Interviewer: The target is RNA polymerase subunit sigma-70 from Planctomycetota, possibly a single domain of it: MALERSLADALMARAAGGERDAFAQLAELAGPVLYRFCLAHLPPHMRGEAEDARQECLLRAWRRRKSFRKGGAAMTWLLGIAMNVVRERRRRRPMVSLEAADPPQAQAAGGDDRLELLAAAIEKLPPRQREAVTCRFLRGMSIAETAAVMGCAEGTVKAAVFKAIASLGRMMRHRP

The starting design is a minibinder: MTFEELLELFRKSRSGEMDDSEFLDIFFEELDKVPEDDDEMVDKYEELFAEILKALGFETIFRP

Structure prediction before any mutation:
């Protein structure tokens, strides 16, 4: 994983200089990570869009390659583009967000309903809070990486995370 | 309770001595007592939340 980040940085620097084969290698290296990132940030009913979101991210990365600064973190830069792609796709489907009602609680035979409720609660968070929790906890990104990917200050990420955890606790408790 | 006491309950949850759902309820109850401007304690609770999610099986692909 650390070697993959170093290789990604070098390949992206070469791609920024116009080397198409370096970008092709970067796309192959980063592709699975970009796919999983898009999958994590898309709502369940849009998971089928993850591959198209990944492709769009790579197309944007090539078009914007000159904005990548030498010595920068290529994966963080790519994930920032992916975040914008996901945000745009979510805006295109607002009817699902507006009509989202809690599905009937499937309380089948004593499964761990707290974990399922937590996952569902994350989806109901305001966008900044959902993004911050998903980056920080489901993708294991640092505060600094999360801030860069979200396009906001580190303090904004910290506040969003704290508010999100408090909201998750309230959502979990209203179930008797 | 103190944060150290909460960590001990987390360890019991991990060893099976305490139910995971029961621990999670306690965690959120104690979090509600933390002032938003207590940066040190806020950081501690967020770090513990990360460990709780990891222990509950939320996968990550960027953790070393």
């Amino acid at each position: 994983m650390a070697l993959e980040r170093s290789l990604a940085d070098a390949l992206m620097a070469r791609a920024a200089g116009g080397e198409r084969d370096a970008f092709a290698q970067l796309a192959e290296l980063a592709g699975p990570v970009l796919y999983r990132f898009c999958l994590a940030h898309l709502p369940p009913h849009m998971r089928g869009e993850a591959e198209d979101a990944r492709q769009e991210c790579l197309l944007r990365a090539w078009r914007r390659r000159k904005s990548f600064r030498k010595g920068g973190a290529a994966m963080t830069w790519l994930l920032g583009i992916a975040m914008n792609v996901v945000r745009e796709r979510r805006r295109r489907r607002p009817m699902v967000s507006l009509e989202a009602a809690d599905p009937p609680q499937a309380q089948a035979a004593g499964g761990d309903d707290r974990l399922e409720l937590l996952a569902a609660a994350i989806e109901k968070l305001p966008p900044r809070q959902r993004e911050a929790v998903t980056c920080r906890f489901l993708r294991g990104m640092s505060i600094a990486e999360t801030a860069a990917v979200m396009g906001c200050a580190e303090g904004t990420v910290k506040a969003a995370v704290f508010k999100a955890i408090a909201s998750l606790g309230r959502m979990m408790r209203h179930r008797p | 309770m103190t944060f150290e006491e909460l960590l001990e309950l987390f360890r019991k949850s991990r060893s099976g001595e305490m139910d995971d759902s029961e621990f999670l309820d306690i965690f959120f109850e104690e979090l509600d007592k933390v002032p938003e401007d207590d940066d040190e304690m806020v950081d501690k609770y967020e770090e513990l939340f990360a460990e709780i999610l990891k222990a509950l099986g939320f996968e990550t692909i960027f953790r070393p």

Designer: Every structure and binding outcome here is a computed prediction, and none comes from an assay.

Interviewer: The first round is Phe27Ile, in the binder's second helix. Is predicted binding weaker or stronger?

Designer: Far weaker. Phe27 only grazes the target's Ile165, yet with isoleucine the complex has no reliable predicted arrangement. So light a contact hardly explains that. Perhaps the ring supports the binder's own fold, which a smaller, branched side chain cannot do. The starting design stays.

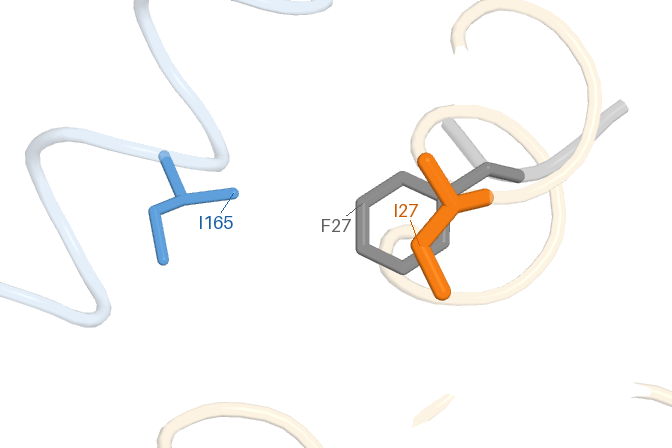
Phe27Ile beside the target's Ile165, with the old side chain gray, the new one orange and target residues blue. Throughout, dashed lines are the polar contacts of just the one model drawn; a bond that most other predictions lack is treated as absent in the text.

Interviewer: How would you classify the predicted effect of Glu46Gln, in the third helix?

Designer: Essentially unchanged. Either side chain rests against the target's Val161, which suggests that the shape they share matters more than the charge. Elsewhere, the binder's Asp43 loses its salt bridge to the target's Lys158, and the binder's Phe58 picks up the target's Ala119. Glu46 stays.

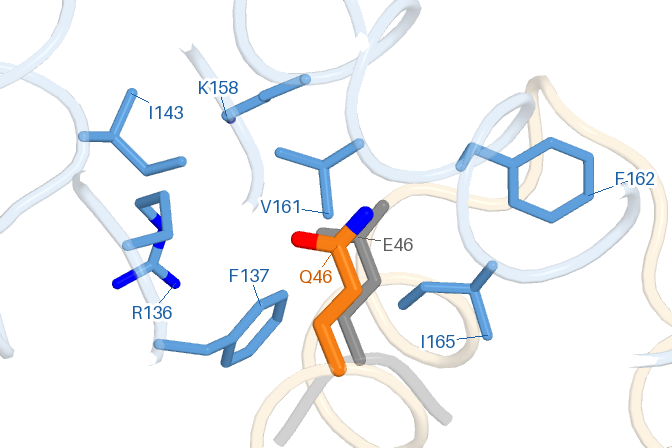
Glu46Gln among target residues including Phe137, Lys158, Val161 and Phe162.

Interviewer: Is binding expected to be gained or reduced with Phe49Asn, in the same helix?

Designer: Greatly reduced. Phe49 lies against the target's Phe137 and Ile165, a hydrophobic surface well suited to an aromatic ring. With asparagine, the binder cannot be placed with any confidence. A short polar side chain probably leaves that surface poorly covered, so Phe49 stays.

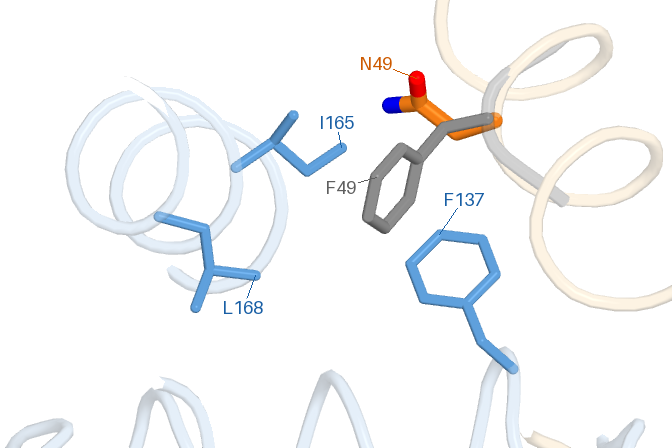
Phe49Asn laid onto the earlier design's pose, with the target's Phe137, Ile165 and Leu168.

Interviewer: Would Ile61Asp, in the binder's C-terminal loop, be expected to raise or lower binding?

Designer: Neither; it would likely stay about level. Ile61 just brushes the target's Arg36 and Leu138, whereas aspartate forms salt bridges with the target's Arg36 and Arg139. Exposed charge pairs often yield little, because water already serves both partners well, and that may apply here. The replacement is set aside.

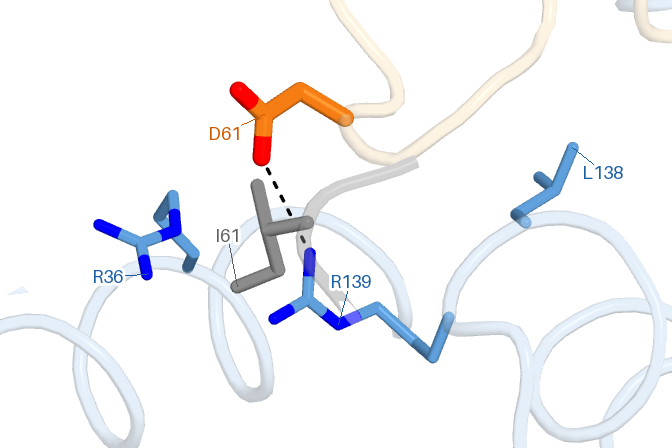
Ile61Asp with the target's Arg36, Leu138 and Arg139, the old binder laid onto the new pose.

Interviewer: Suppose I say Phe62Ile, next along the loop, would impair recognition of the target. True?

Designer: Not true; predicted recognition holds steady. Phe62 leans on the target's Arg139, while isoleucine settles against the target's Ala40 and Leu138. The binder's Phe58 also reaches the target's Ala119 and Ile122. The loop seems to trade one way of packing for a comparable one, and the starting design remains the best so far.

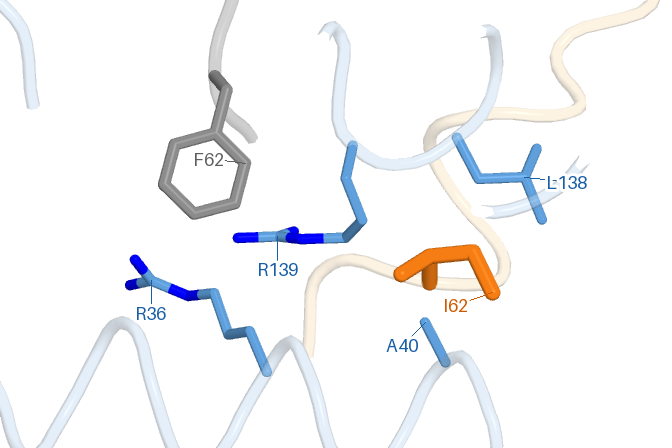
Phe62Ile with the target's Arg36, Ala40, Leu138 and Arg139, the old binder laid onto the new pose.

Interviewer: With Asp25Trp, in the second helix, is the binder predicted to be weaker or stronger?

Designer: Neither. Aspartate's salt bridge to the target's Arg114 goes, and tryptophan lies against the target's Arg173 instead. Aromatic rings pair well with arginine, so the new contact may offset the old one. The binder's Ile61 also gains a backbone hydrogen bond to the target's Arg47, but nothing is carried forward.

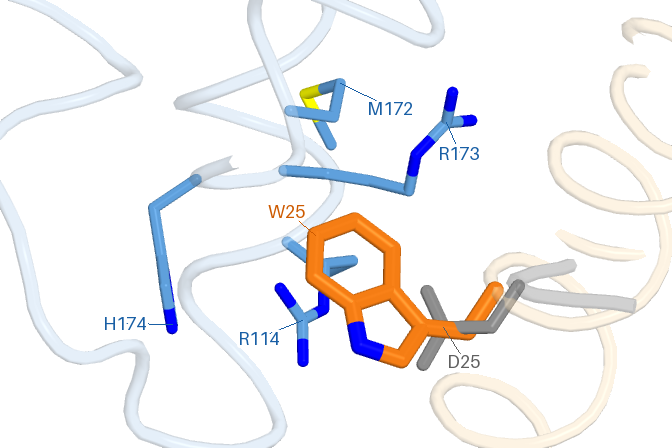
Asp25Trp with the target's Arg114, Met172, Arg173 and His174.

Interviewer: For Ser21Lys, a turn earlier, is computed binding increased, decreased or unchanged?

Designer: More or less unchanged. Serine sits against the target's Arg114, and lysine makes only glancing contact with it. A long, flexible side chain can presumably keep its positive charge away from the arginine at little cost. Ser21 stays.

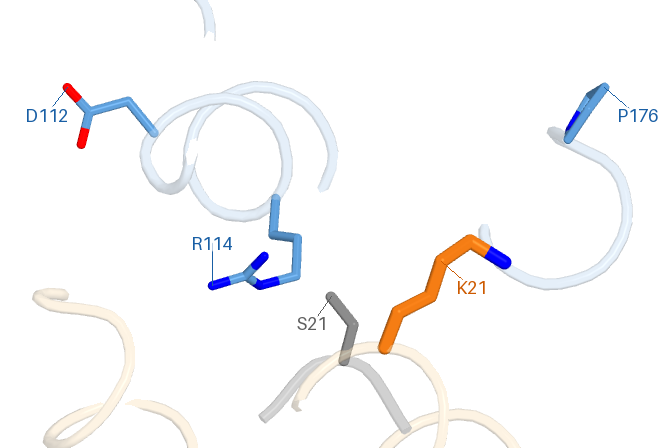
Ser21Lys with the target's Asp112, Arg114 and Pro176.

Interviewer: Back in the C-terminal loop, is predicted binding gained or reduced with Ile61Arg?

Designer: Gained. Where isoleucine hardly engages the target, arginine lies along its Leu115 and forms a salt bridge with its Glu116, despite coming near the like charge of its Arg47. The binder's Val34 also meets the target's Phe162, and its Phe58 adds the target's Ala119 and Ile122. Those Phe58 contacts appear in neutral rounds too, so arginine's reach, combining packing with a charge pair, is the likelier explanation. This becomes the best design so far.

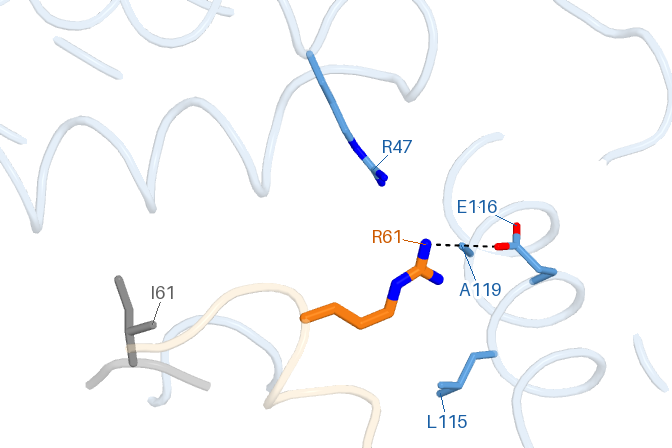
Ile61Arg with the target's Arg47, Leu115, Glu116 and Ala119, the old binder laid onto the new pose.

Interviewer: Relative to that design, would Pro64Met, at the binder's last residue, raise or lower binding?

Designer: Neither, according to the prediction. Proline rests on the target's Arg36, while methionine only skims its Arg36 and Leu39. The chain end is probably too mobile for either to contribute much. We keep Arg61 and leave Pro64 alone.

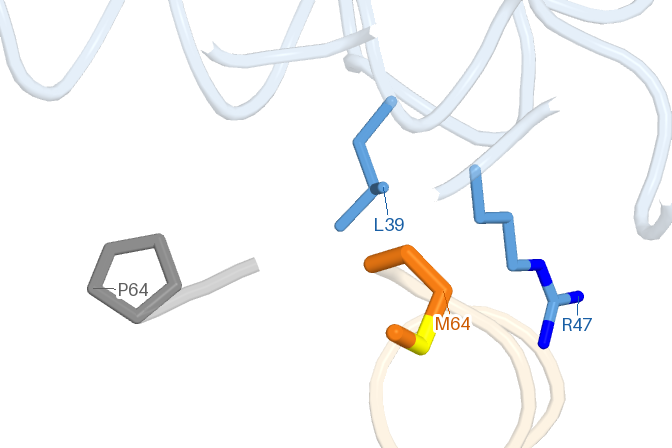
Pro64Met with the target's Leu39 and Arg47, the old binder laid onto the new pose.

Interviewer: Is it true that Phe62Tyr would impair recognition?

Designer: No, predicted recognition improves. In the best design so far, Phe62 contacts the target's Ala40, Arg47 and Leu138. Tyrosine moves onto the target's Arg136 and Phe137, and hydrogen-bonds to Arg136.

Its neighbors shift as well. The binder's Arg61 gives up the target's Glu116 for a backbone-to-backbone hydrogen bond with the target's Phe137. The binder's Arg63 gains a backbone hydrogen bond to the target's Arg136 and a salt bridge to its Glu145. The added hydroxyl plausibly favors a better seating of the whole loop. Tyr62 is carried forward with Arg61.

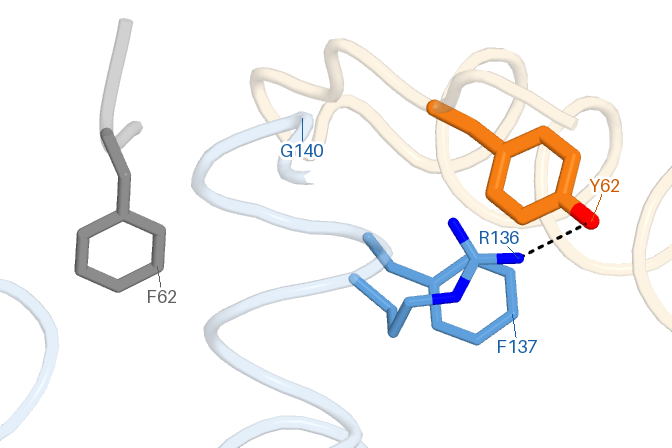
Phe62Tyr with the target's Arg136, Phe137 and Gly140, the old binder laid onto the new pose.

Interviewer: What about Phe28Gly, in the second helix: weaker or stronger?

Designer: Weaker, as modelled. Phe28 covers the target's Leu168 and Gly169, where the lack of a side chain on Gly169 leaves room for a ring. Glycine offers only a backbone hydrogen bond to the target's Arg173. Nearby binder residues make new contacts, but these apparently cannot replace the ring, and glycine also tends to destabilize helices. Phe28 stays.

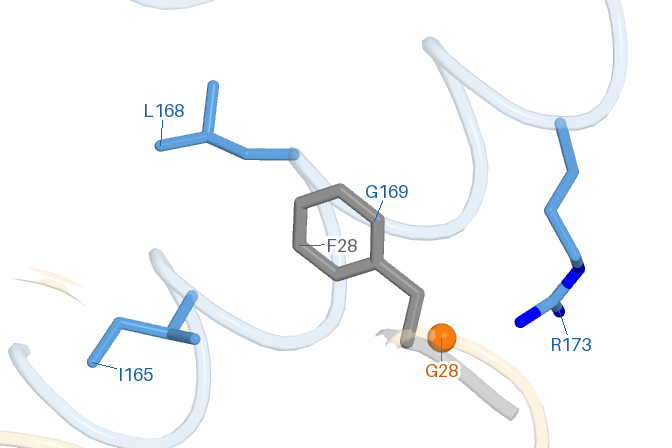
Phe28Gly with the target's Ile165, Leu168, Gly169 and Arg173.

Interviewer: How do you classify the expected effect of Phe27Ser on binding?

Designer: Sharply decreased. Serine has no lasting contact with the target, and the binder's Phe28 loses the target's Leu168. New salt bridges, from the binder's Asp32 to the target's Arg170 and the binder's Glu46 to the target's Arg136, do not rescue it. Both isoleucine and serine fare badly here, so I infer that Phe27 helps hold the binding face in shape. It stays.

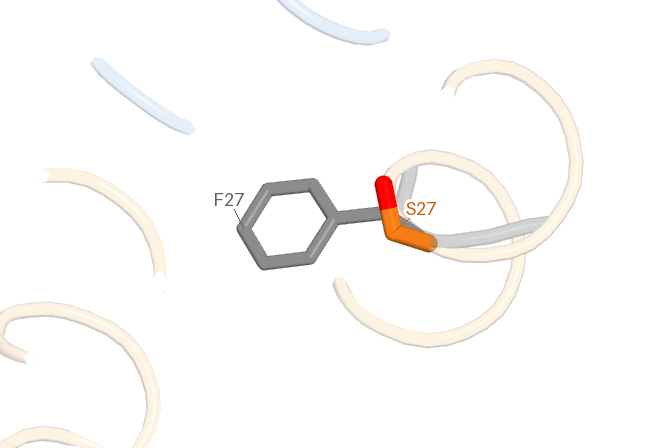
Phe27Ser, the old binder laid onto the new pose, with no target residue near enough to draw.

Interviewer: And with Phe28Tyr, is predicted binding gained or reduced?

Designer: Reduced by a large margin. Tyrosine still meets the target's Gly169, but exchanges Leu168 for Ile165. As with glycine, the binder's Ser21 loses a hydrogen bond to the target's Arg114, and its Phe58 loses the target's Ile122. The site seems to need a ring that fits closely, with no room or partner for a hydroxyl, though the contacts don't fully explain the size of the drop. We keep Phe28.

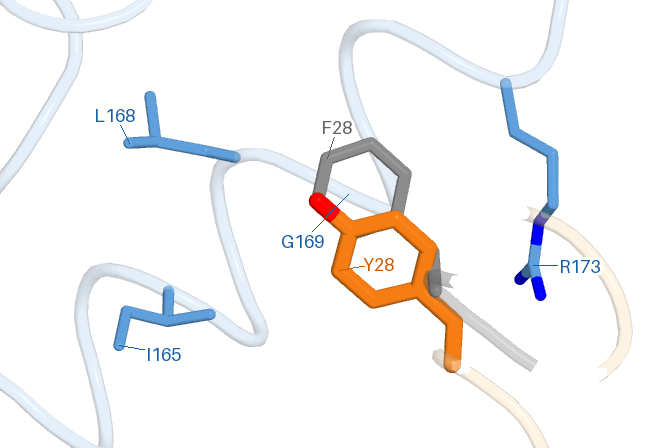
Phe28Tyr with the target's Ile165, Leu168, Gly169 and Arg173.

Interviewer: Would you expect Val42Ile, in the third helix, to raise or lower binding?

Designer: Lower it, most likely. Both side chains sit against the target's Phe162, so the contacts give no clear reason. The extra carbon may crowd a snug spot. Val42 stays.

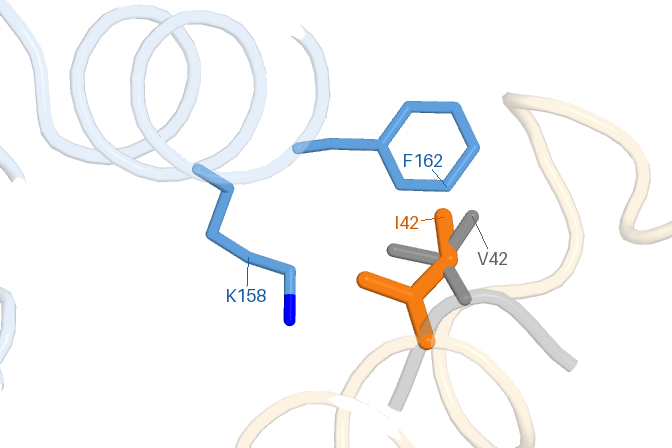
Val42Ile with the target's Lys158 and Phe162.

Interviewer: Take the claim that Glu36Ile, in the loop between the second and third helices, impairs recognition. Does it hold?

Designer: No, predicted recognition is about the same. Glutamate already touches the target's Phe162, and isoleucine adds its Ala159 and Lys163. That wider contact brings no evident benefit, perhaps because the site is partly exposed to water. The replacement is not kept.

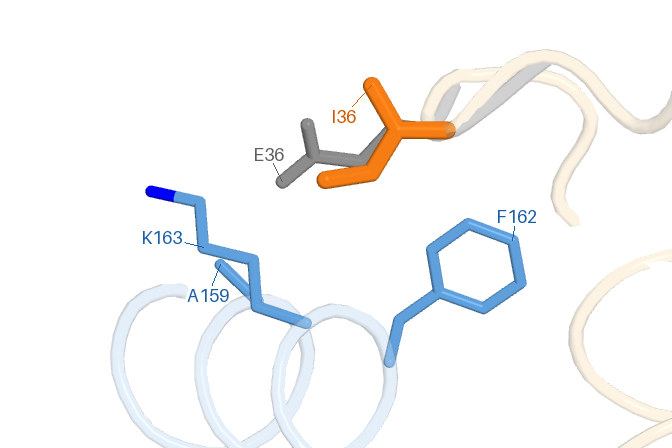
Glu36Ile with the target's Ala159, Phe162 and Lys163.

Interviewer: Does Leu31Phe, in the second helix, make for a weaker or stronger binder?

Designer: Stronger, by prediction. Leucine contacts the target's Phe162 and Ile165; phenylalanine keeps both and extends to its Ala166. The broader ring probably covers this hydrophobic face of the target helix more fully. The gain comes even though the binder's Asp43 loses its salt bridge to the target's Lys158. Phe31 joins Arg61 and Tyr62 in the best design so far.

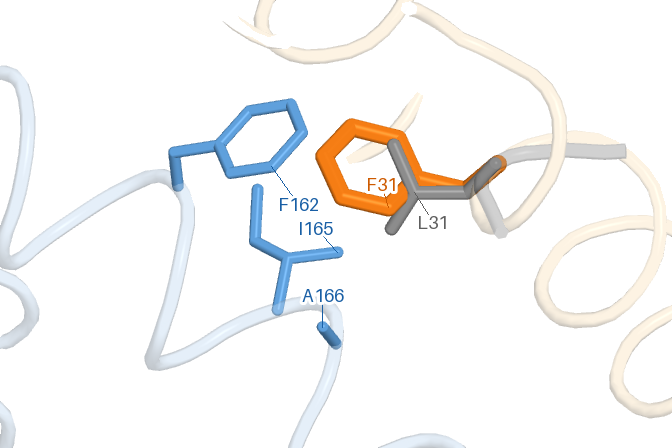
Leu31Phe with the target's Phe162, Ile165 and Ala166.

Interviewer: With Arg63Ser, in the C-terminal loop, is computed binding increased, decreased or unchanged?

Designer: Roughly unchanged. Arg63 forms a salt bridge with the target's Glu145 and hydrogen bonds to its Arg136 and the backbone of Gly140. Serine keeps no stable contact. However, the binder's Arg61 trades its backbone bonds for the earlier salt bridge with the target's Glu116, and its Tyr62 shifts from the target's Arg136 to Ala40. The loop appears to have another, similarly favorable seating. Arg63 stays.

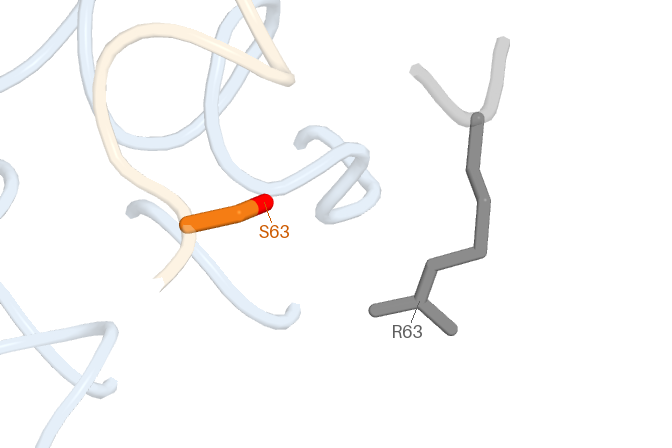
Arg63Ser, the old binder laid onto the new pose, with no target residue near enough to draw.

Interviewer: Which design is best overall?

Designer: The one with Leu31Phe + Ile61Arg + Phe62Tyr. It is predicted to bind far better than the starting design, with a confidently modelled interface.

Its sequence is: MTFEELLELFRKSRSGEMDDSEFLDIFFEEFDKVPEDDDEMVDKYEELFAEILKALGFETRYRP

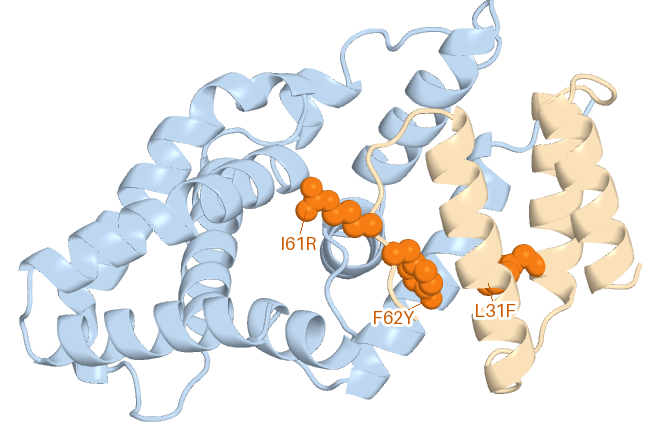
The whole final complex, with the target pale blue, the binder pale orange and the side chains that differ from the start as orange spheres.

Interviewer: So what does this target want from a binder?

Designer: The predictions favor close hydrophobic packing along the target helix running through Phe162, Ile165, Leu168 and Gly169, and over its nearby Phe137. On the binder, that means phenylalanine at 28, 31 and 49, valine at 42, and Phe27 as a probable support. The binder's Leu53 and Phe58 extend the packing around the target's Leu118, although neither is tested by a replacement.

In the binder's C-terminal loop, the predictions favor arginine at 61 and tyrosine at 62, which offer both packing surface and polar bonding. Binder positions 21, 25, 36, 46, 63 and 64 tolerate the replacements tried, and an extra salt bridge or wider contact does not by itself promise a gain.

They argue against shrinking the binder's rings at 27, 28 or 49, adding a hydroxyl at 28, or enlarging Val42 to isoleucine. The same switch from phenylalanine to tyrosine is predicted to help at 62, where it finds a hydrogen-bond partner, and to hurt badly on the hydrophobic patch at 28.